# A minibinder for a Streptomycetaceae MarR family regulator

The site on this MarR family transcriptional regulator, a DNA-binding protein from Streptomycetaceae, posed a problem of mixed chemistry. Its helices and loops set valine, isoleucine and proline close to arginines and exposed backbone groups, so a binder had to cover nonpolar surface without stranding polar atoms away from water. No experiment stands behind the structures or binding outcomes described here; all are predictions.

Target sequence: MQWRASLSAMDGVRLLRLGKRLTELGRAMVTEHASATLTPGEIAVVSDVYQHPGSSVQDIRVRTGFAQSHVSTSVARLRERGLLDAEPDPADGRRTLLSVSAPARDYVRARAARPAEPLLAAALPDPAQARRAAELLDELAALLLPAPPPPAP

Starting minibinder, 83 residues: GDDDDEESAIAFIRRLRRRIREIKASGSVSSEEAEDAALFMLFIYEQFVDYASSSSSPSSEFKSELDEFLFDISDLLVFFFGN

Structure prediction before any mutation:
Amino acid sequence: MQWRASLSAMDGVRLLRLGKRLTELGRAMVTEHASATLTPGEIAVVSDVYQHPGSSVQDIRVRTGFAQSHVSTSVARLRERGLLDAEPDPADGRRTLLSVSAPARDYVRARAARPAEPLLAAALPDPAQARRAAELLDELAALLLPAPPPPAP
Amino acid sequence: GDDDDEESAIAFIRRLRRRIREIKASGSVSSEEAEDAALFMLFIYEQFVDYASSSSSPSSEFKSELDEFLFDISDLLVFFFGN
């Protein structure tokens, strides 16, 4: 160990430190600050609607166990933020059916597809190294992560 | 209060993490279905990160649960158990 006073060959401690740094960078890539903060109760409501498109407030209340006033208030806030759409129930015009909005669903997919290079350029001491860092990460992923399964015929 | 909200958040995250384990165990989930679930879970993860940032002092338990949730989501994305 005495010959490793400077940066030398990869070892377990350095691998752990690198893993922590990569986790921090990956977290930054998959999150983008929303303009408004949702409460845990509001998050639970939007999650329920995502799993059950076309739900009424009553459907959500029964599944979540939340009070009707909480569900109604959460739905109103989620609609105001553009996360939920509401349409009259064609079978009963007094009911409103809720779904996660198309822009919100499209945003989730676009966020997940963001390339690493611009974030690496912002995070590295030398932004010019971002392309090289992305290439090295691609090579490491090819070695360390399994290939995705082929599409079903 | 804030303590009740955080406890509710932890419990909900644990339910989502159980859902991830169920998806892996089903054996019938396609890579497309696993990707759709993982993308939705990333959206939920982002909402909880925003909630934690607005909190004055999120507990170590909440931060740990959030970190583990992210790792569980990443496992779905790489499809370790989709075959």

The binder lay against the site mainly through its second helix, with the first and third helices touching the flanks. Each variant was made from the working design, the best up to that point, and compared with it. Replaced residues are always the binder's, and the partners named for them are the target's.

## The second helix and its flanks

The first variant changed Glu46 to Lys, Phe48 to Ser and Tyr51 to Val. Glu46 had formed a salt bridge with the target's Arg111 and contacted Thr31 and Glu32, while both aromatic rings had rested on Pro40, with Phe48 also reaching Ile43. Following these replacements, the complex showed severely impaired predicted binding, and no reliable pose emerged. A positive charge near arginine and the loss of cover over Pro40 were both plausible causes.

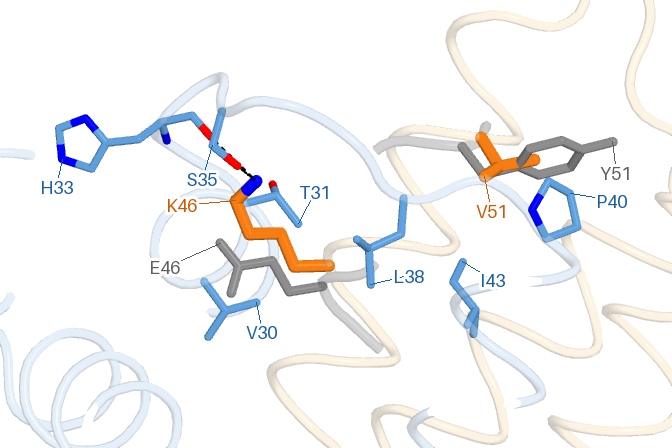
Glu46 to Lys and Tyr51 to Val near the target's Thr31, Pro40 and Ile43, with old side chains gray, new ones orange and target residues blue. Throughout, dashed lines are the polar contacts of just the one model drawn; the description keeps to bonds found in a majority of the models.

Next came Leu39 to Trp, Phe40 to Leu and Leu70 to Gln. Leu39 had lain against the target's Arg109 and Ala112, Phe40 against Ser47 and Tyr50, and Leu70 against Arg27. Grafting these onto the working design greatly loosened its modelled grip, leaving its placement uncertain. Tryptophan may have crowded one contact while the other replacements weakened theirs.

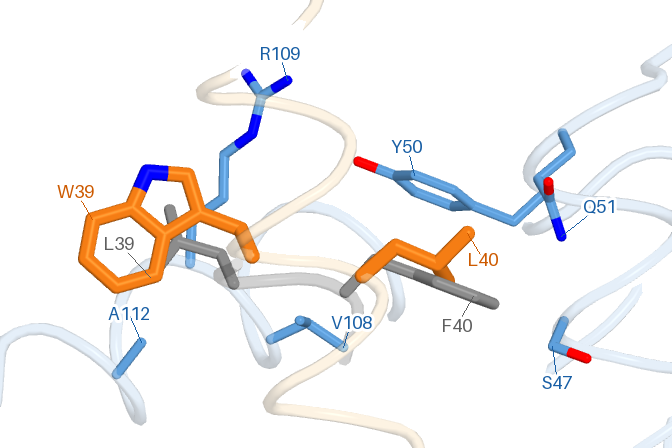
Phe40 to Leu and Leu39 to Trp, with the target's Ser47, Tyr50, Arg109 and Ala112.

Another variant took Phe40 to Gln, Phe43 to Ala and Val78 to Glu. Besides the Phe40 contacts, this altered the packing of Phe43 on the target's Leu83 and Val108, and of Val78 on Pro146. If tested, it would be expected to come out far behind the working design. No dependable complex was found, perhaps because so much nonpolar surface had gone at once.

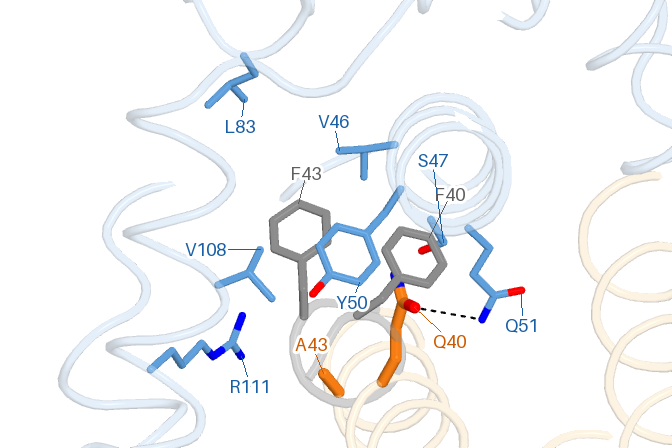
Phe40 to Gln and Phe43 to Ala, with the target's Ser47, Tyr50, Leu83 and Val108.

Phe48 to Asn was then tried alone, at the ring that had covered the target's Pro40 and Ile43. Carrying this replacement, the binder was predicted to bind far less readily and had no well-defined pose. A small polar amide probably made a poor partner for these hydrocarbon side chains. The result also suggested that serine here could have been enough to undo the first variant.

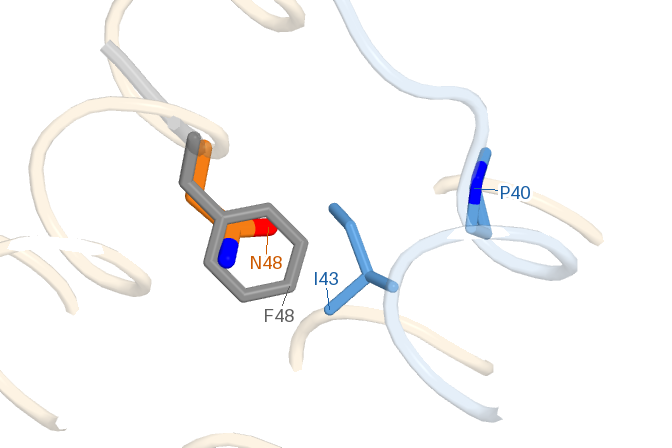
Phe48 to Asn beside the target's Pro40 and Ile43.

The following variant combined Phe40 to Lys, Asp67 to Trp and Phe71 to Ser. Phe40 had met the target's Ser47 and Tyr50, while on the third helix Asp67 had paired with Arg27 and Phe71 had touched Thr23. With these present, the computed hold loosened drastically, and the binder could not be placed with confidence. Removing aromatic packing and an ion pair together left the cause unresolved.

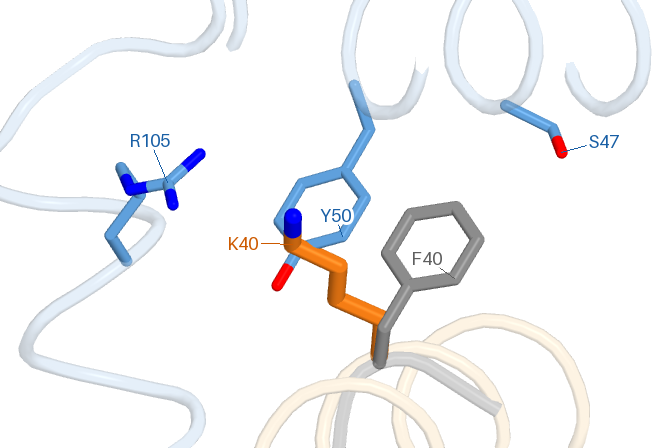
Phe40 to Lys, with the variant laid onto the earlier design's pose near the target's Ser47, Tyr50 and Arg105.

Phe40 to Leu was next made by itself, again at the contact with the target's Ser47 and Tyr50. Following this replacement, the complex showed impaired predicted binding. Leucine kept both partners and reached Gln51, but the binder's Phe12 lost Ser47 and its Glu46 lost packing on Thr31 and Glu32. A flat ring probably suited the neighbouring tyrosine better and helped seat the helix.

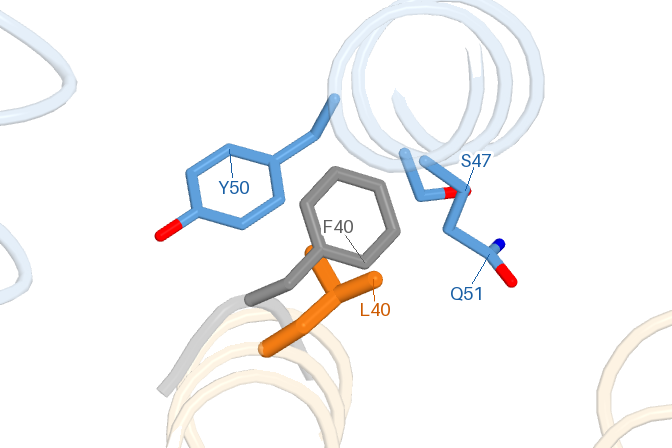
Phe40 to Leu among the target's Ser47, Tyr50 and Gln51.

## The face toward the target's Val108, Arg109 and Arg111

Phe43 to Val, Glu46 to Leu and Phe71 to Val changed residues that had contacted the target's Val108, Arg111 and Thr23, respectively. Grafting them onto the working design sharply loosened its predicted grip, and no trustworthy pose remained. Valine's shorter reach may have left gaps where the rings had been, although the lost salt bridge could not be excluded.

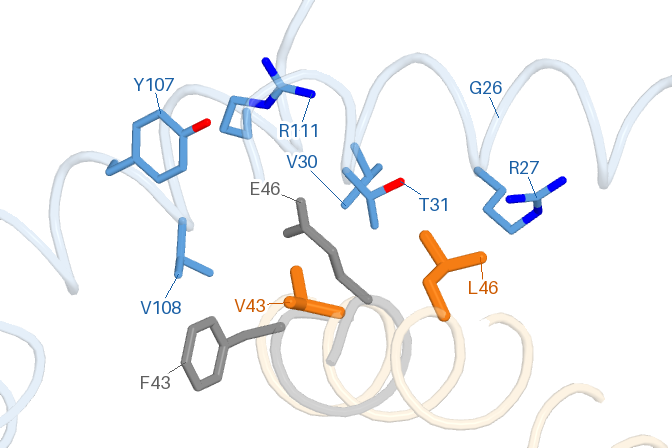
Glu46 to Leu and Phe43 to Val, with the target's Val30, Thr31, Val108 and Arg111.

The next variant carried Asp36 to Ile, Phe43 to Gln and Val78 to Phe. Asp36 had formed a salt bridge with the target's Arg109, Phe43 had sat on Leu83 and Val108, and Val78 had met Pro146. In a test, it would be expected to fall far behind the working design. Its pose was unresolved. A polar amide among leucine and valine was a likely liability, though it was not isolated.

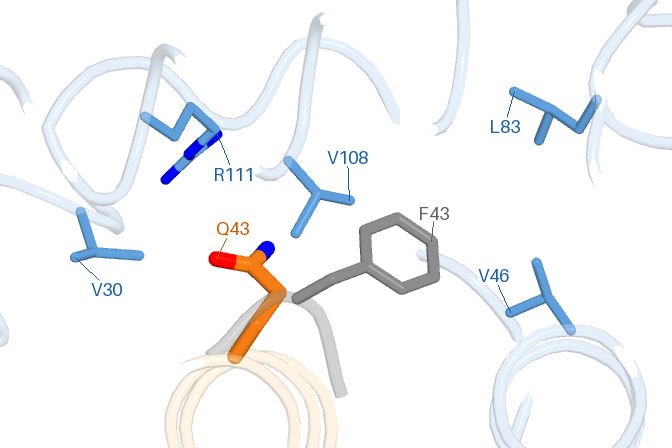
Phe43 to Gln near the target's Val46, Leu83 and Val108.

Leu39 to Ile rearranged the branching of a side chain that had rested on the target's Arg109 and Ala112. So modified, the binder was predicted to bind about as before. Isoleucine kept those partners and added Val108. Elsewhere, the binder's Tyr45 gained Val30 while its Glu46 lost packing on Thr31 and Glu32. Either aliphatic shape apparently served, and the working design retained leucine.

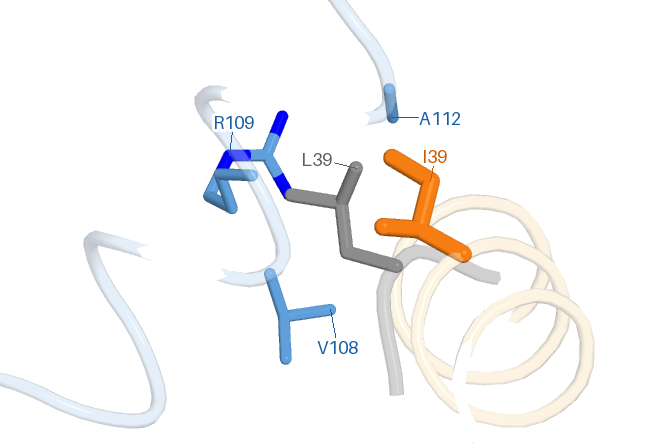
Leu39 to Ile against the target's Val108, Arg109 and Ala112.

Glu46 to Thr, Asp50 to Trp and Asp67 to Trp replaced acids that had engaged, in turn, the target's Arg111, the backbone of Ala34, and Arg27. With these present, the modelled hold loosened greatly, and no credible arrangement was found. The bulky tryptophans may have been hard to accommodate, but their effect could not be separated from the loss of polar contacts.

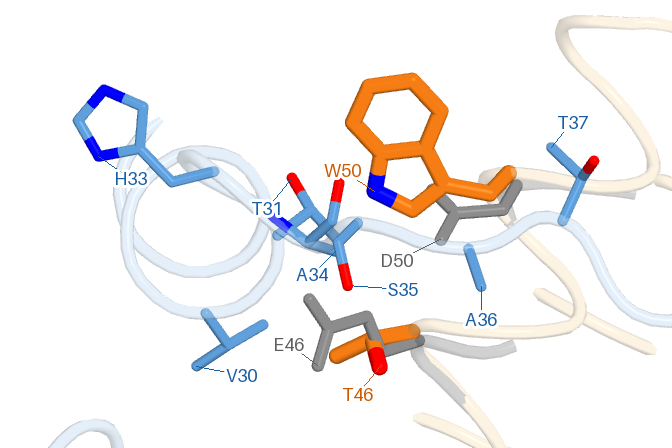
Glu46 to Thr and Asp50 to Trp along the target's Val30, Thr31, Ala34 and Ser35.

Phe43 to Ala, now alone, removed the ring that had met the target's Leu83 and Val108. Following this replacement, the complex showed impaired computed binding. Alanine only grazed Val108 and Arg111, while the binder's Glu46 lost packing on Glu32 and its Phe71 lost Thr23. A methyl group seemed too small to fill this hydrophobic space.

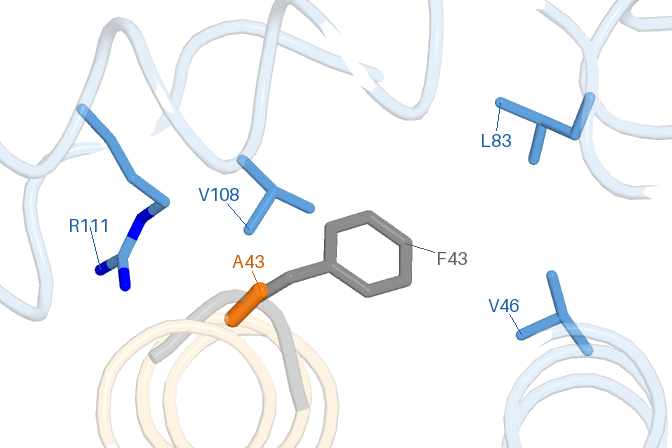
Phe43 to Ala, with the target's Val46, Leu83, Val108 and Arg111.

## Around the target's Pro40 and the loop before it

Tyr51 to Trp enlarged a ring that had rested on the target's Pro40. Grafting it onto the working design improved the predicted grip, and it was carried forward. Tryptophan stayed on Pro40, and the binder's N-terminal loop made new contacts: Asp3 packed on the target's Phe66, and Asp4 hydrogen-bonded to Thr39 and the Gly41 backbone. The broader ring probably covered proline better and may have helped position that loop.

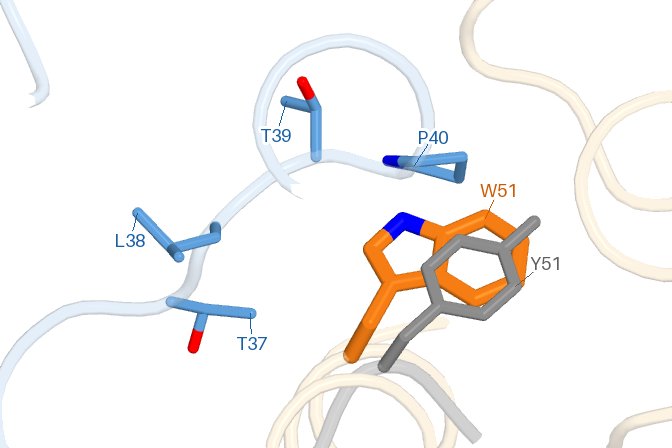
Tyr51 to Trp beside the target's Thr37, Leu38, Thr39 and Pro40.

Then came Asp3 to Glu, Phe48 to Leu and Asp50 to Ala. In the updated model, Asp3 had touched the target's Phe66 and His70, Phe48 had covered Pro40 and Ile43, and Asp50 had bonded to the Ala34 backbone. If tested, this variant should come out ahead, according to the prediction, and it became the working design.

Glu3 kept its predecessor's partners and added a backbone-to-backbone hydrogen bond with the target's Gly41. Leu48 stayed on Ile43, which the binder's Phe12 now also touched, and Ala50 brushed Thr37. No replacement could be credited alone, but set against the asparagine result, leucine suggested that position 48 needed nonpolar bulk more than a ring.

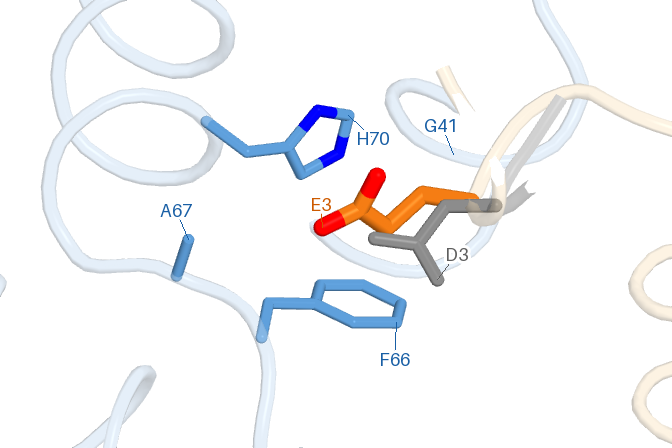
Asp3 to Glu, with the target's Gly41, Phe66, Ala67 and His70.

## Along the middle of the second helix

Ser26 to Asp, Phe43 to Trp and Glu46 to Ala followed. Ser26, in a loop, had made no lasting contact. Phe43 now lay on the target's Tyr107 and Val108, and Glu46 had contacted Thr31, His33 and the Ala34 backbone besides pairing with Arg111. With these replacements, the binder was predicted to bind more readily, and all were carried forward.

Trp43 spanned the target's Leu38, Val46 and Val108, Ala46 packed on Val30, and Leu48 gained Pro40, while Asp26 stayed clear of the target. Fuller hydrophobic packing was a likely explanation, consistent with the earlier results for smaller residues at position 43. The Arg111 salt bridge was dispensable in this combination.

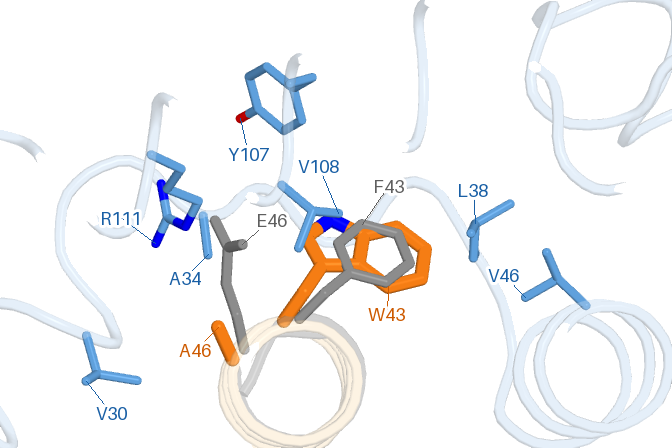
Glu46 to Ala and Phe43 to Trp among the target's Val30, Leu38, Val46, Val108 and Arg111.

Ile44 to Met, Gln47 to Glu and Leu48 to Ile altered residues that had all packed on the target's Ile43, with Leu48 also on Pro40. With this set present, the computed hold loosened. Met44 added the target's Val46 and Glu47 hydrogen-bonded to Ser35, but Ile48 left Pro40 and scarcely met Ile43. The binder's Trp43 traded Leu38 for Tyr107, its Leu39 lost Arg109, and its Glu3 lost a bond to Ala67. The new hydrogen bonds apparently did not repay the disturbed packing.

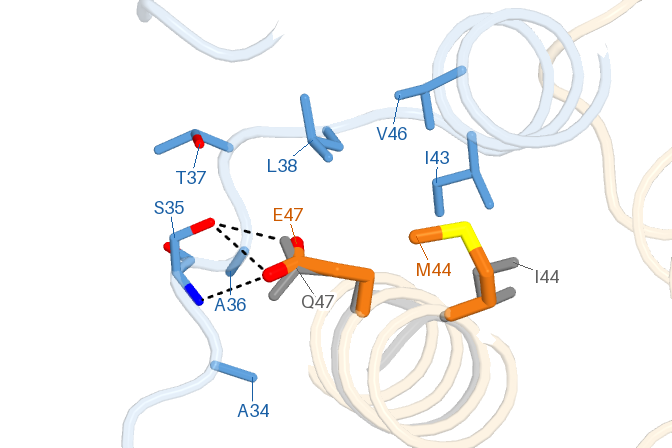
Gln47 to Glu and Ile44 to Met near the target's Ser35, Leu38, Ile43 and Val46.

## The N-terminal loop and the edges of the site

The next variant changed Glu3 to Phe, Arg19 to Gln and Ala50 to Pro. Glu3 had packed on the target's Phe66 and His70 and bonded to the backbones of Gly41 and Ala67. Arg19 had skimmed Gln51, and Ala50 had settled against Ala34, Ser35 and Ala36. Following these replacements, the complex showed severely impaired predicted binding.

Phe3 kept the packing but lost the hydrogen bonds, Gln19 bonded to the target's Gln51, and Pro50 retained alanine's partners. The contacts alone hardly explained so large a drop. Proline, which cannot donate a backbone hydrogen bond, may have strained the helix.

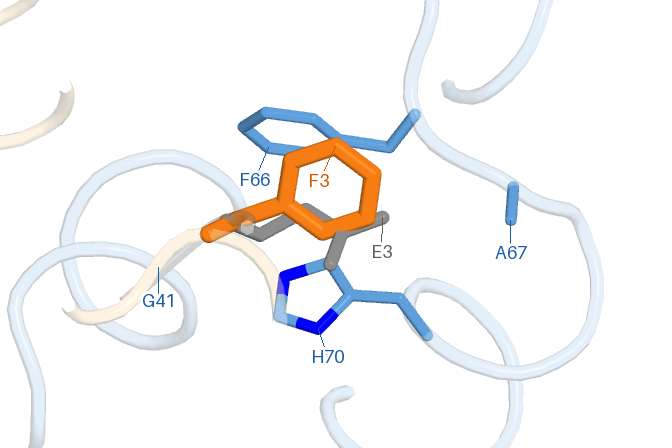
Glu3 to Phe, with the target's Gly41, Phe66, Ala67 and His70.

Glu3 to Leu, Asp4 to Ser and Ala46 to Gln came next. Glu3 had held the contacts just described, Asp4 had bonded to the target's Thr39 and the Gly41 backbone, and Ala46 had touched Val30. Grafting these onto the working design loosened its modelled grip. Gln46 gained hydrogen bonds to Arg111 and the Val30 backbone, but neither Leu3 nor Ser4 stayed in contact. Release of the N-terminal loop probably outweighed the gain.

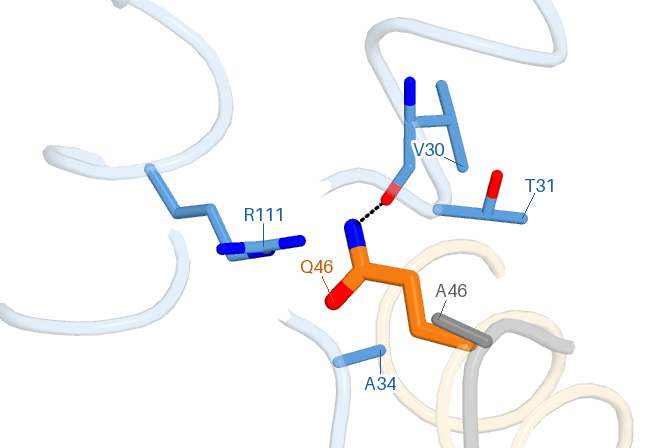
Ala46 to Gln beside the target's Val30, Thr31, Ala34 and Arg111.

Glu35 to Arg reversed the charge of a residue that had formed a salt bridge with the target's Arg109. If tested, this variant would be expected to come out about level with the working design, which therefore kept glutamate. Arg35 made no persistent contact. The ion pair probably contributed little, perhaps because the binder's Asp36 could also pair with Arg109.

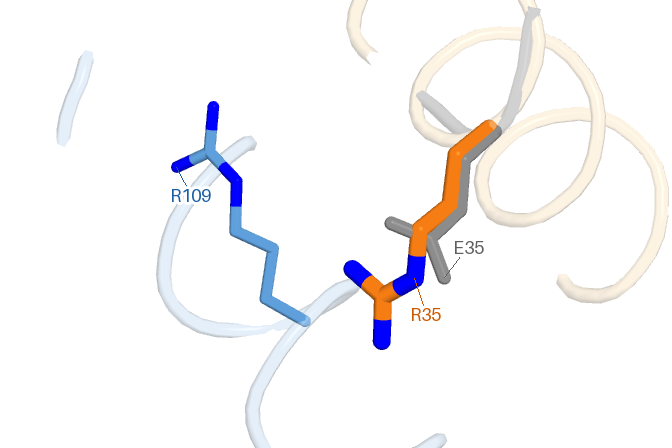
Glu35 to Arg near the target's Arg109.

## The complete interface

The best design carried Asp3 to Glu, Ser26 to Asp, Phe43 to Trp, Glu46 to Ala, Phe48 to Leu, Asp50 to Ala and Tyr51 to Trp. It was predicted to bind far better than the starting design, with a confidently modelled interface.

Final sequence: GDEDDEESAIAFIRRLRRRIREIKADGSVSSEEAEDAALFMLWIYAQLVAWASSSSSPSSEFKSELDEFLFDISDLLVFFFGN

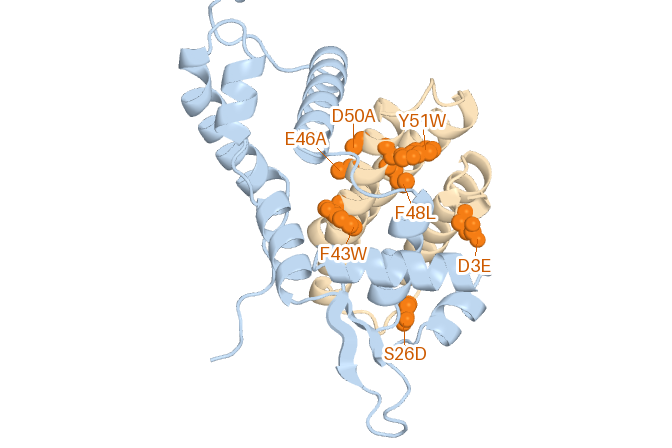
The whole final complex, with the target pale blue, the binder pale orange and side chains that differ from the start as orange spheres.

The predictions favored a largely hydrophobic face on the binder's second helix. Its best-supported features were phenylalanine at position 40 against the target's Tyr50, a large aromatic at 43 toward Val46 and Val108, leucine or phenylalanine at 48 over Pro40 and Ile43, and tryptophan at 51 on Pro40. Leucine and isoleucine served about equally at 39. Alanines at 46 and 50 suited the target's Val30 and the loop around Ser35, and acidic residues at 3 and 4 went with hydrogen bonding around Thr39, Gly41 and Ala67, though this evidence came from combined replacements.

The predictions disfavored shrinking positions 40 or 43, making 48 small and polar, and, less certainly, putting proline at 50 or removing the N-terminal acids. The salt bridges from binder positions 35 and 46 appeared expendable, and added hydrogen bonds did not rescue variants that lost contacts elsewhere.